User: My target is a DUF3539 family protein from Cyanobacteriota, possibly one domain of it.

Target sequence: MSNEIYLNHPTFGLLYQICFLDDNQEIFTTLYAQRLFFLVKTTPNNTQFEPITRADAKLLIENRLRFLRRAGDFRAYDVLAKLHKSTF

Starting nanobody: EVQLVESGGGVVQPGGSLRLSCAASGFTFSVYNMYWYRQAAGIERELIASIFARGLTWYVDSVKGRFTISRDNSENTMYLQMNSLRAEDTGLYYCAAIDAVEYDGEPYWGQGTLVTVSS

Modelled complex:
Amino acid sequence: MSNEIYLNHPTFGLLYQICFLDDNQEIFTTLYAQRLFFLVKTTPNNTQFEPITRADAKLLIENRLRFLRRAGDFRAYDVLAKLHKSTF
Amino acid sequence: EVQLVESGGGVVQPGGSLRLSCAASGFTFSVYNMYWYRQAAGIERELIASIFARGLTWYVDSVKGRFTISRDNSENTMYLQMNSLRAEDTGLYYCAAIDAVEYDGEPYWGQGTLVTVSS
Repeated sequence: MSNEIYLNHPTFGLLYQICFLDDNQEIFTTLYAQRLFFLVKTTPNNTQFEPITRADAKLLIENRLRFLRRAGDFRAYDVLAKLHKSTF
Repeated sequence: EVQLVESGGGVVQPGGSLRLSCAASGFTFSVYNMYWYRQAAGIERELIASIFARGLTWYVDSVKGRFTISRDNSENTMYLQMNSLRAEDTGLYYCAAIDAVEYDGEPYWGQGTLVTVSS
């Protein structure tokens, strides 16, 4: 099985993780025809779902790609770059 | 008519602090995602911080831990608290707003406020 990570949203059902950001924040998306995007922050007490636009998701992921390249994490960079290309 | 008006820019010494404000009008502030961008001379405008309609925030690595974005929906105002300022923080600071419910919305922009960090 792949390293795919999923969360259940109370309204939208199953969400798929695109990437981890700093500060316990992650980007998730839906799997159906119109892709919705969420910035998700997990704390010990709850999980917060912030709807974000497609443009927001693209900008945050592109910023994460730049970070991974500068950090020399080329394996993580390549994985996220493929997801970026297929998603946007 | 949509308006975004930045204020609070000025000249400050390295290590100093400034607080920027973005006063918004002409739209329902509480349902918009809000952004700070900056532009140094000769460089493309870059996104440095976001605060989303439901309150989550995001920061670019170069400002993380030094800048704090916040919003006051009762005052239709977004803020950027900038601490431990460095010479490389010098630039024109813009606020921007995008309707959180639009899939591919175009941002509204302010005119910018100038921040100069020099001794």

Where does the binder sit?

Advisor: The structures and all effects on binding come from computational prediction, not measurement. The binder's CDR2 lies against target strand residues including L39 and E50, while CDR1 reaches D56 on a target helix. Numbering is sequential along each chain.

User: Binder A53 grazes target E50, and binder R54 rests against E50 and P51, with a backbone hydrogen bond to E50. What happens with A53Y+R54E?

Advisor: Predicted binding deteriorates sharply, with no reliable pose. Glutamate may repel target E50, or tyrosine may crowd the loop.

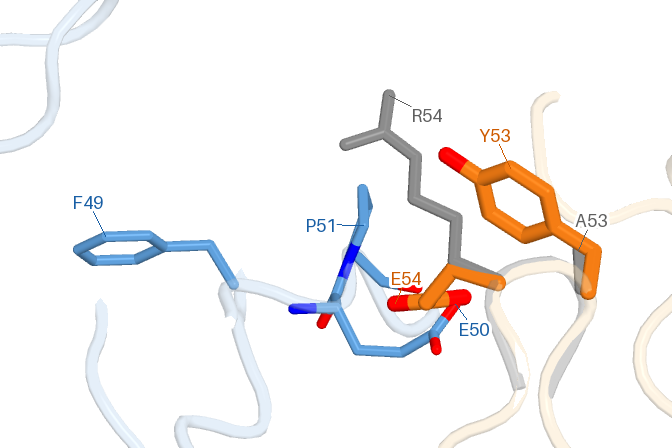
A53Y+R54E is overlaid on the earlier pose, with old side chains gray, new ones orange, and target E50 and P51 blue. Each close-up shows one of several predicted models, with close polar atoms joined by dashes; a bond that most other predictions lack is treated as absent in the text.

User: Binder F52 packs against target L39, E50, I52 and D56. Does F52N weaken the interaction?

Advisor: Yes, greatly, in the prediction. The binder cannot be placed confidently, perhaps because small, polar asparagine cannot cover that partly hydrophobic patch.

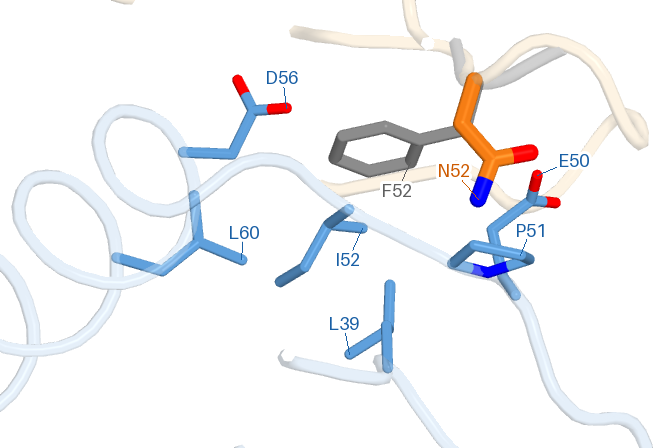
F52N is overlaid on the earlier pose near target L39 and I52.

User: Binder L56 touches target L39, K41, Q48 and E50, and its backbone bonds to E50. True or false: L56F binds about as well as the start?

Advisor: False; predicted binding is far worse, and the pose uncertain. A rigid ring may not fit where leucine does.

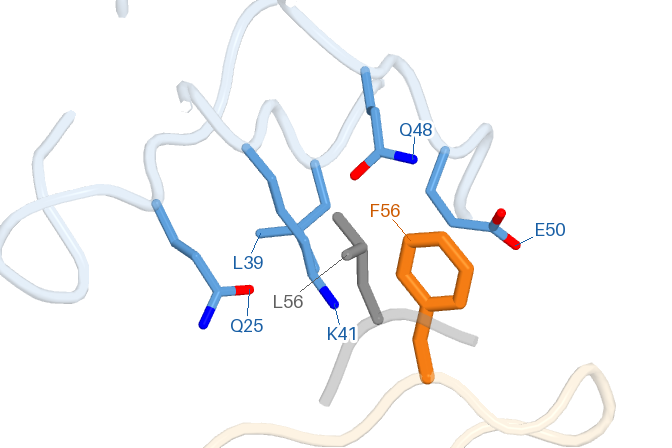
L56F is shown with target L39, K41 and Q48.

User: Can F52Y, changing the ring against target L39 and I52, out-bind the start?

Advisor: No, it is predicted to fall far short, without a dependable pose. The added hydroxyl may lack room or a polar partner.

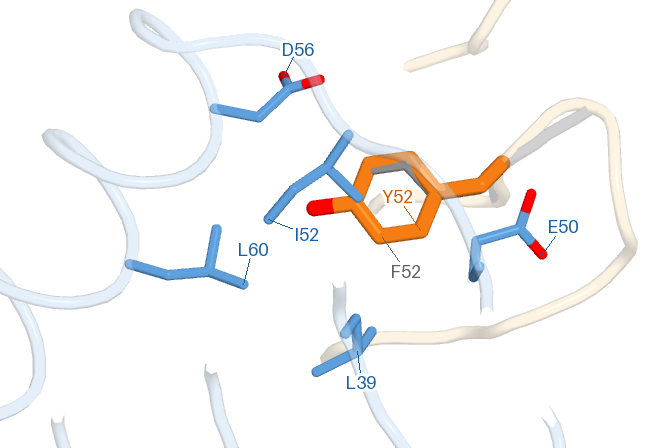
F52Y is overlaid on the earlier pose near target L39 and I52.

User: Binder Y103 leans on target R54. What happens with F52N+Y103F, which also replaces the ring against target L39?

Advisor: Computed binding drops steeply, and no clear placement emerges. F52N does that alone, so this round says little about Y103F.

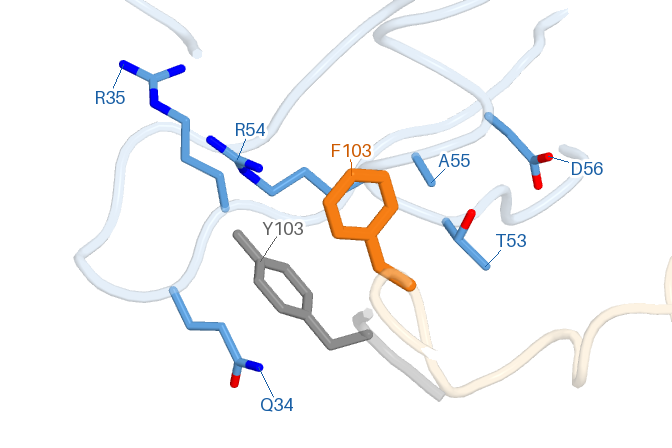
Y103F is overlaid on the earlier pose near target R35 and R54.

User: Does binder R54V, at the contact with target E50 and P51, weaken the interaction?

Advisor: Yes, a large loss is predicted, leaving the pose unresolved. Valine branches right beside the backbone, which might disturb the bond to E50.

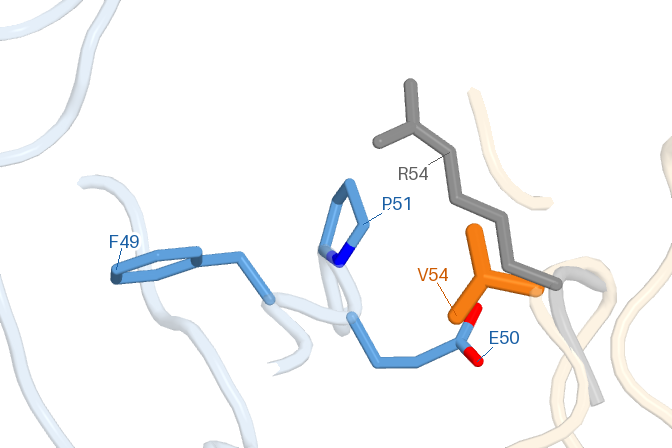
R54V is overlaid on the earlier pose near target E50 and P51.

User: Binder N33 hydrogen-bonds to target D56, which binder F52 also touches. True or false: N33H+F52I matches the start?

Advisor: False; modelled binding is much poorer, with no trustworthy pose. Losing either the hydrogen bond or the flat ring could be responsible.

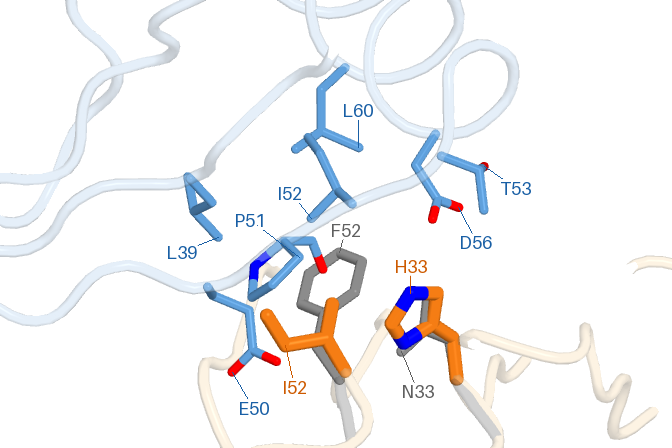
N33H+F52I is overlaid on the earlier pose near target I52 and D56.

User: Binder R54 meets target E50 and P51, and binder Y103 meets target R54. Can R54Y+Y103W out-bind the start?

Advisor: No, the prediction is a tie, so neither mutation is kept. Binder Y54 preserves the packing and backbone bond, suggesting that positive charge is dispensable there. W103 only brushes target Q34, T53 and R54.

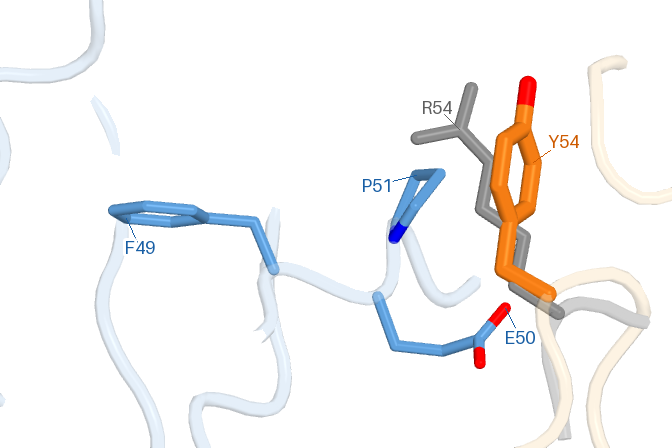
R54Y is shown with target E50 and P51.

User: What happens with binder R54I, at that same contact with target E50 and P51?

Advisor: Predicted binding deteriorates badly, and the placement is unclear. Isoleucine branches where valine does, supporting the idea that this shape fits poorly.

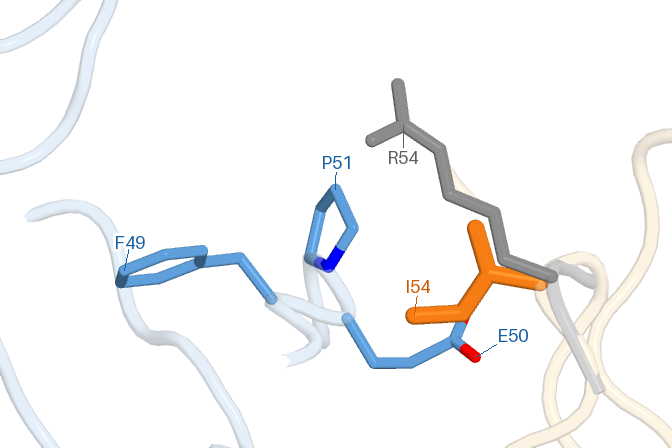
R54I is overlaid on the earlier pose near target E50 and P51.

User: Does Y103D, removing the ring against target R54, weaken the interaction?

Advisor: No, computed binding is essentially unaffected, and the start remains the best design so far. Binder D103 only skims target R54, so the ring seems to contribute little.

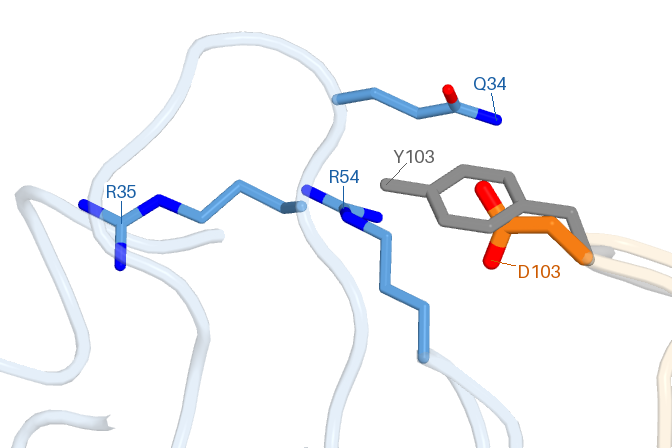
Y103D is shown with target Q34, R35 and R54.

User: True or false: binder R54L, again facing target E50 and P51, binds about as well as the start?

Advisor: False; it is predicted to bind better and becomes the best design so far. The packing partners and backbone bond are unchanged. Leucine may offer target P51 a hydrophobic surface while branching farther from the backbone than valine or isoleucine.

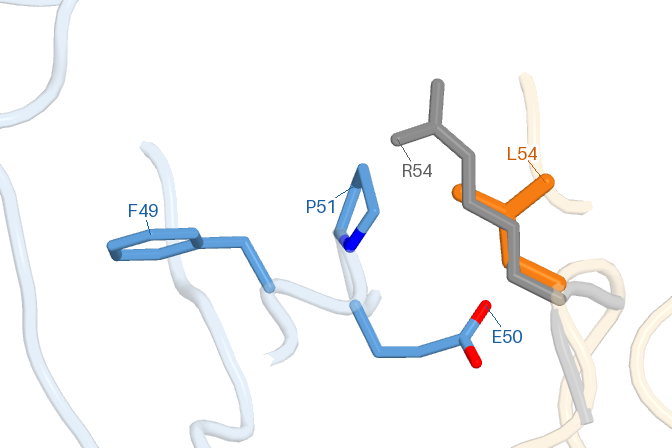
R54L is shown with target E50 and P51.

User: Binder L54 now covers target E50 and P51, and binder T57 has a backbone bond to target Q25. Can L54R+T57K out-bind that design?

Advisor: No, it falls short in the prediction, although both positions keep their contacts. Undoing the favorable leucine probably contributes; the lysine's role is unclear.

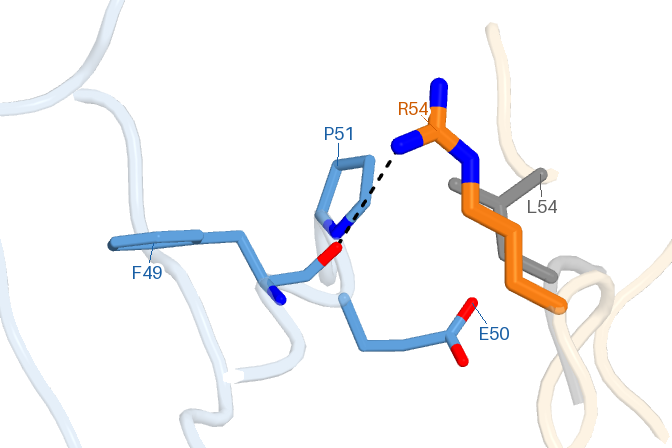
L54R is shown with target E50 and P51.

User: Binder W58 lies against target L60 and N63. Does W58Y weaken the interaction?

Advisor: Yes, the modelled interaction weakens. Tyrosine keeps target L60 and trades N63 for L21, and its smaller ring may fill the space less well.

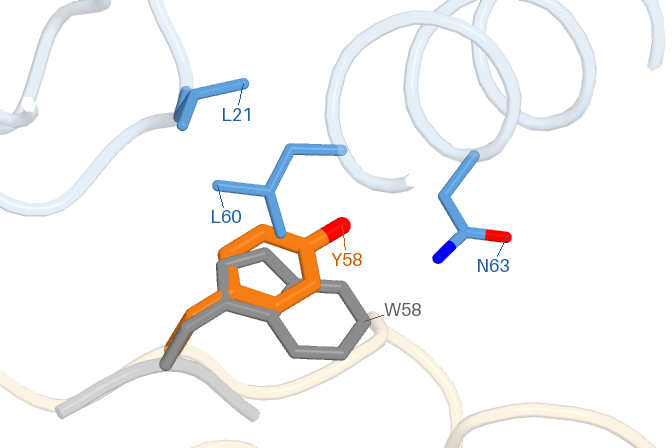
W58Y is shown with target L21, L60 and N63.

User: Binder Y35 touches and hydrogen-bonds to target D56. Binder Y103 now touches target R35 and R54, bonding to R35's backbone. True or false: Y35F+Y103D leaves binding level?

Advisor: False; predicted binding is far worse, with no settled pose. Losing Y35's hydroxyl is the likelier cause, since Y103D is tolerated in the starting design, but Y103's contacts differ here.

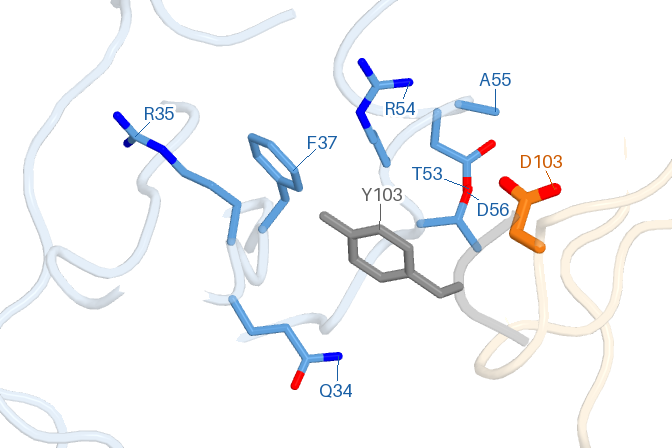
Y103D is overlaid on the earlier pose near target R35 and R54.

User: Binder N33 bonds to target D56, and binder L54 contacts target E50 and P51. Can N33R+L54H out-bind the best design so far?

Advisor: No, it is computed to fall far short and has no reliable placement. Arginine may be too long despite its complementary charge, or histidine may replace leucine poorly.

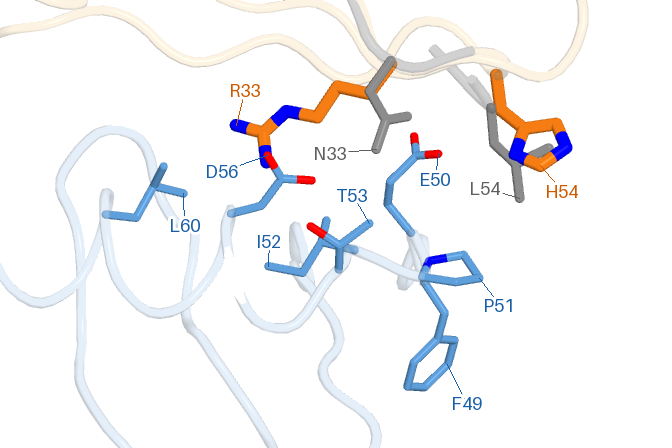
N33R+L54H is overlaid on the earlier pose near target E50, P51 and D56.

User: Binder I98 grazes target T53, while binder Y103 contacts target R35 and R54. What happens with I98V+Y103N?

Advisor: Predicted binding improves, and both mutations join R54L. V98 has no persistent target contact, and N103 only brushes target T53 and R54, so the contacts do not explain the gain.

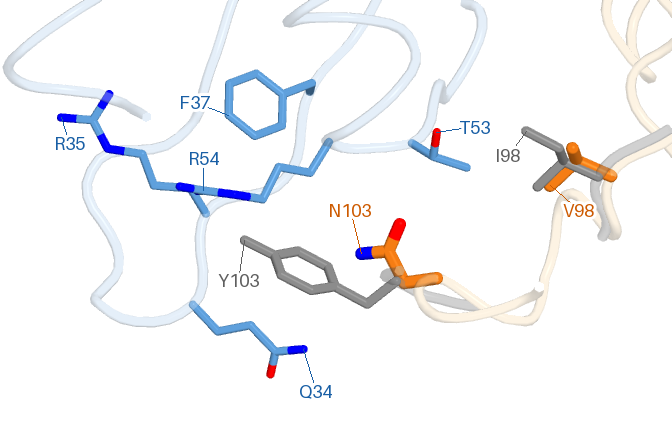
I98V+Y103N is shown with target R35, T53 and R54.

User: Binder A53 skims target E50, and binder T57 bonds through its backbone to target Q25. Does A53K+T57I weaken the interaction?

Advisor: No, the modelled interaction tightens, and both are carried forward. Their own contacts persist, but the pose shifts. Binder N33 gains packing against target D56, Y35 against L59, and E44 against R66. Binder Y35 and F52 stop packing against target D56, and W58 leaves L60. This reseating may explain the gain, though neither mutation can be credited alone.

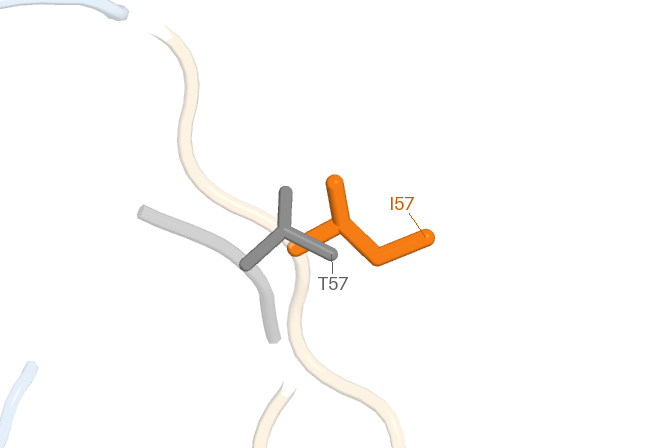
T57I is shown with no target residue close enough to draw.

User: Binder D104 lightly touches target R54, as binder G105 does target A55. True or false: D104S+G105S binds about as well as the best design so far?

Advisor: True, they are predicted to bind about equally, so the pair is not kept. Both serines merely graze target A55, suggesting peripheral positions.

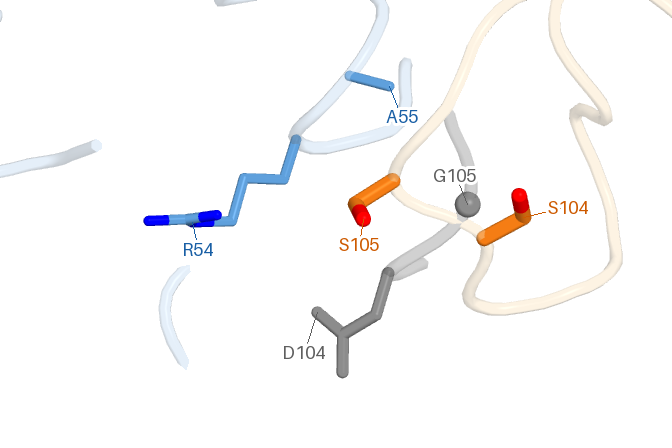
D104S+G105S is shown with target R54 and A55.

User: Which design is best overall?

Advisor: The one carrying A53K+R54L+T57I+I98V+Y103N, which has a confidently modelled interface and is predicted to bind far better than the start.

Final sequence: EVQLVESGGGVVQPGGSLRLSCAASGFTFSVYNMYWYRQAAGIERELIASIFKLGLIWYVDSVKGRFTISRDNSENTMYLQMNSLRAEDTGLYYCAAVDAVENDGEPYWGQGTLVTVSS

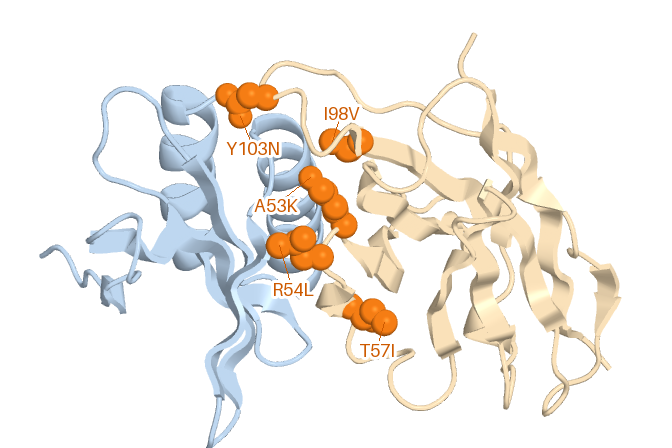
The final complex shows the target in pale blue and the binder in pale orange, with mutated side chains as orange spheres.

User: What does this target want from a binder?

Advisor: The predictions favor a closely fitted, hydrophobic CDR2. Binder F52 covers target L39, E50 and I52, while leucines at 54 and 56 pack against target E50 and bond to it through their backbones. Tryptophan is preferred to tyrosine at binder 58, which ends up against target D22 and Q25.

They also favor keeping the hydrogen-bond donors N33 and Y35 facing target D56, although neither is mutated alone. Binder framework residues extend the final interface, with salt bridges from E44 to target R69 and from K64 to target D23. CDR3 is more permissive: binder 103 needs no ring, and in the final pose N103 bonds to target R54's backbone while V98 touches D56. K53 with I57, and V98 with N103, are supported only as pairs.

On the binder, the predictions argue against asparagine or tyrosine at 52, valine or isoleucine at 54, and phenylalanine at 56. In this loop, even a chemically similar side chain can carry a large predicted cost.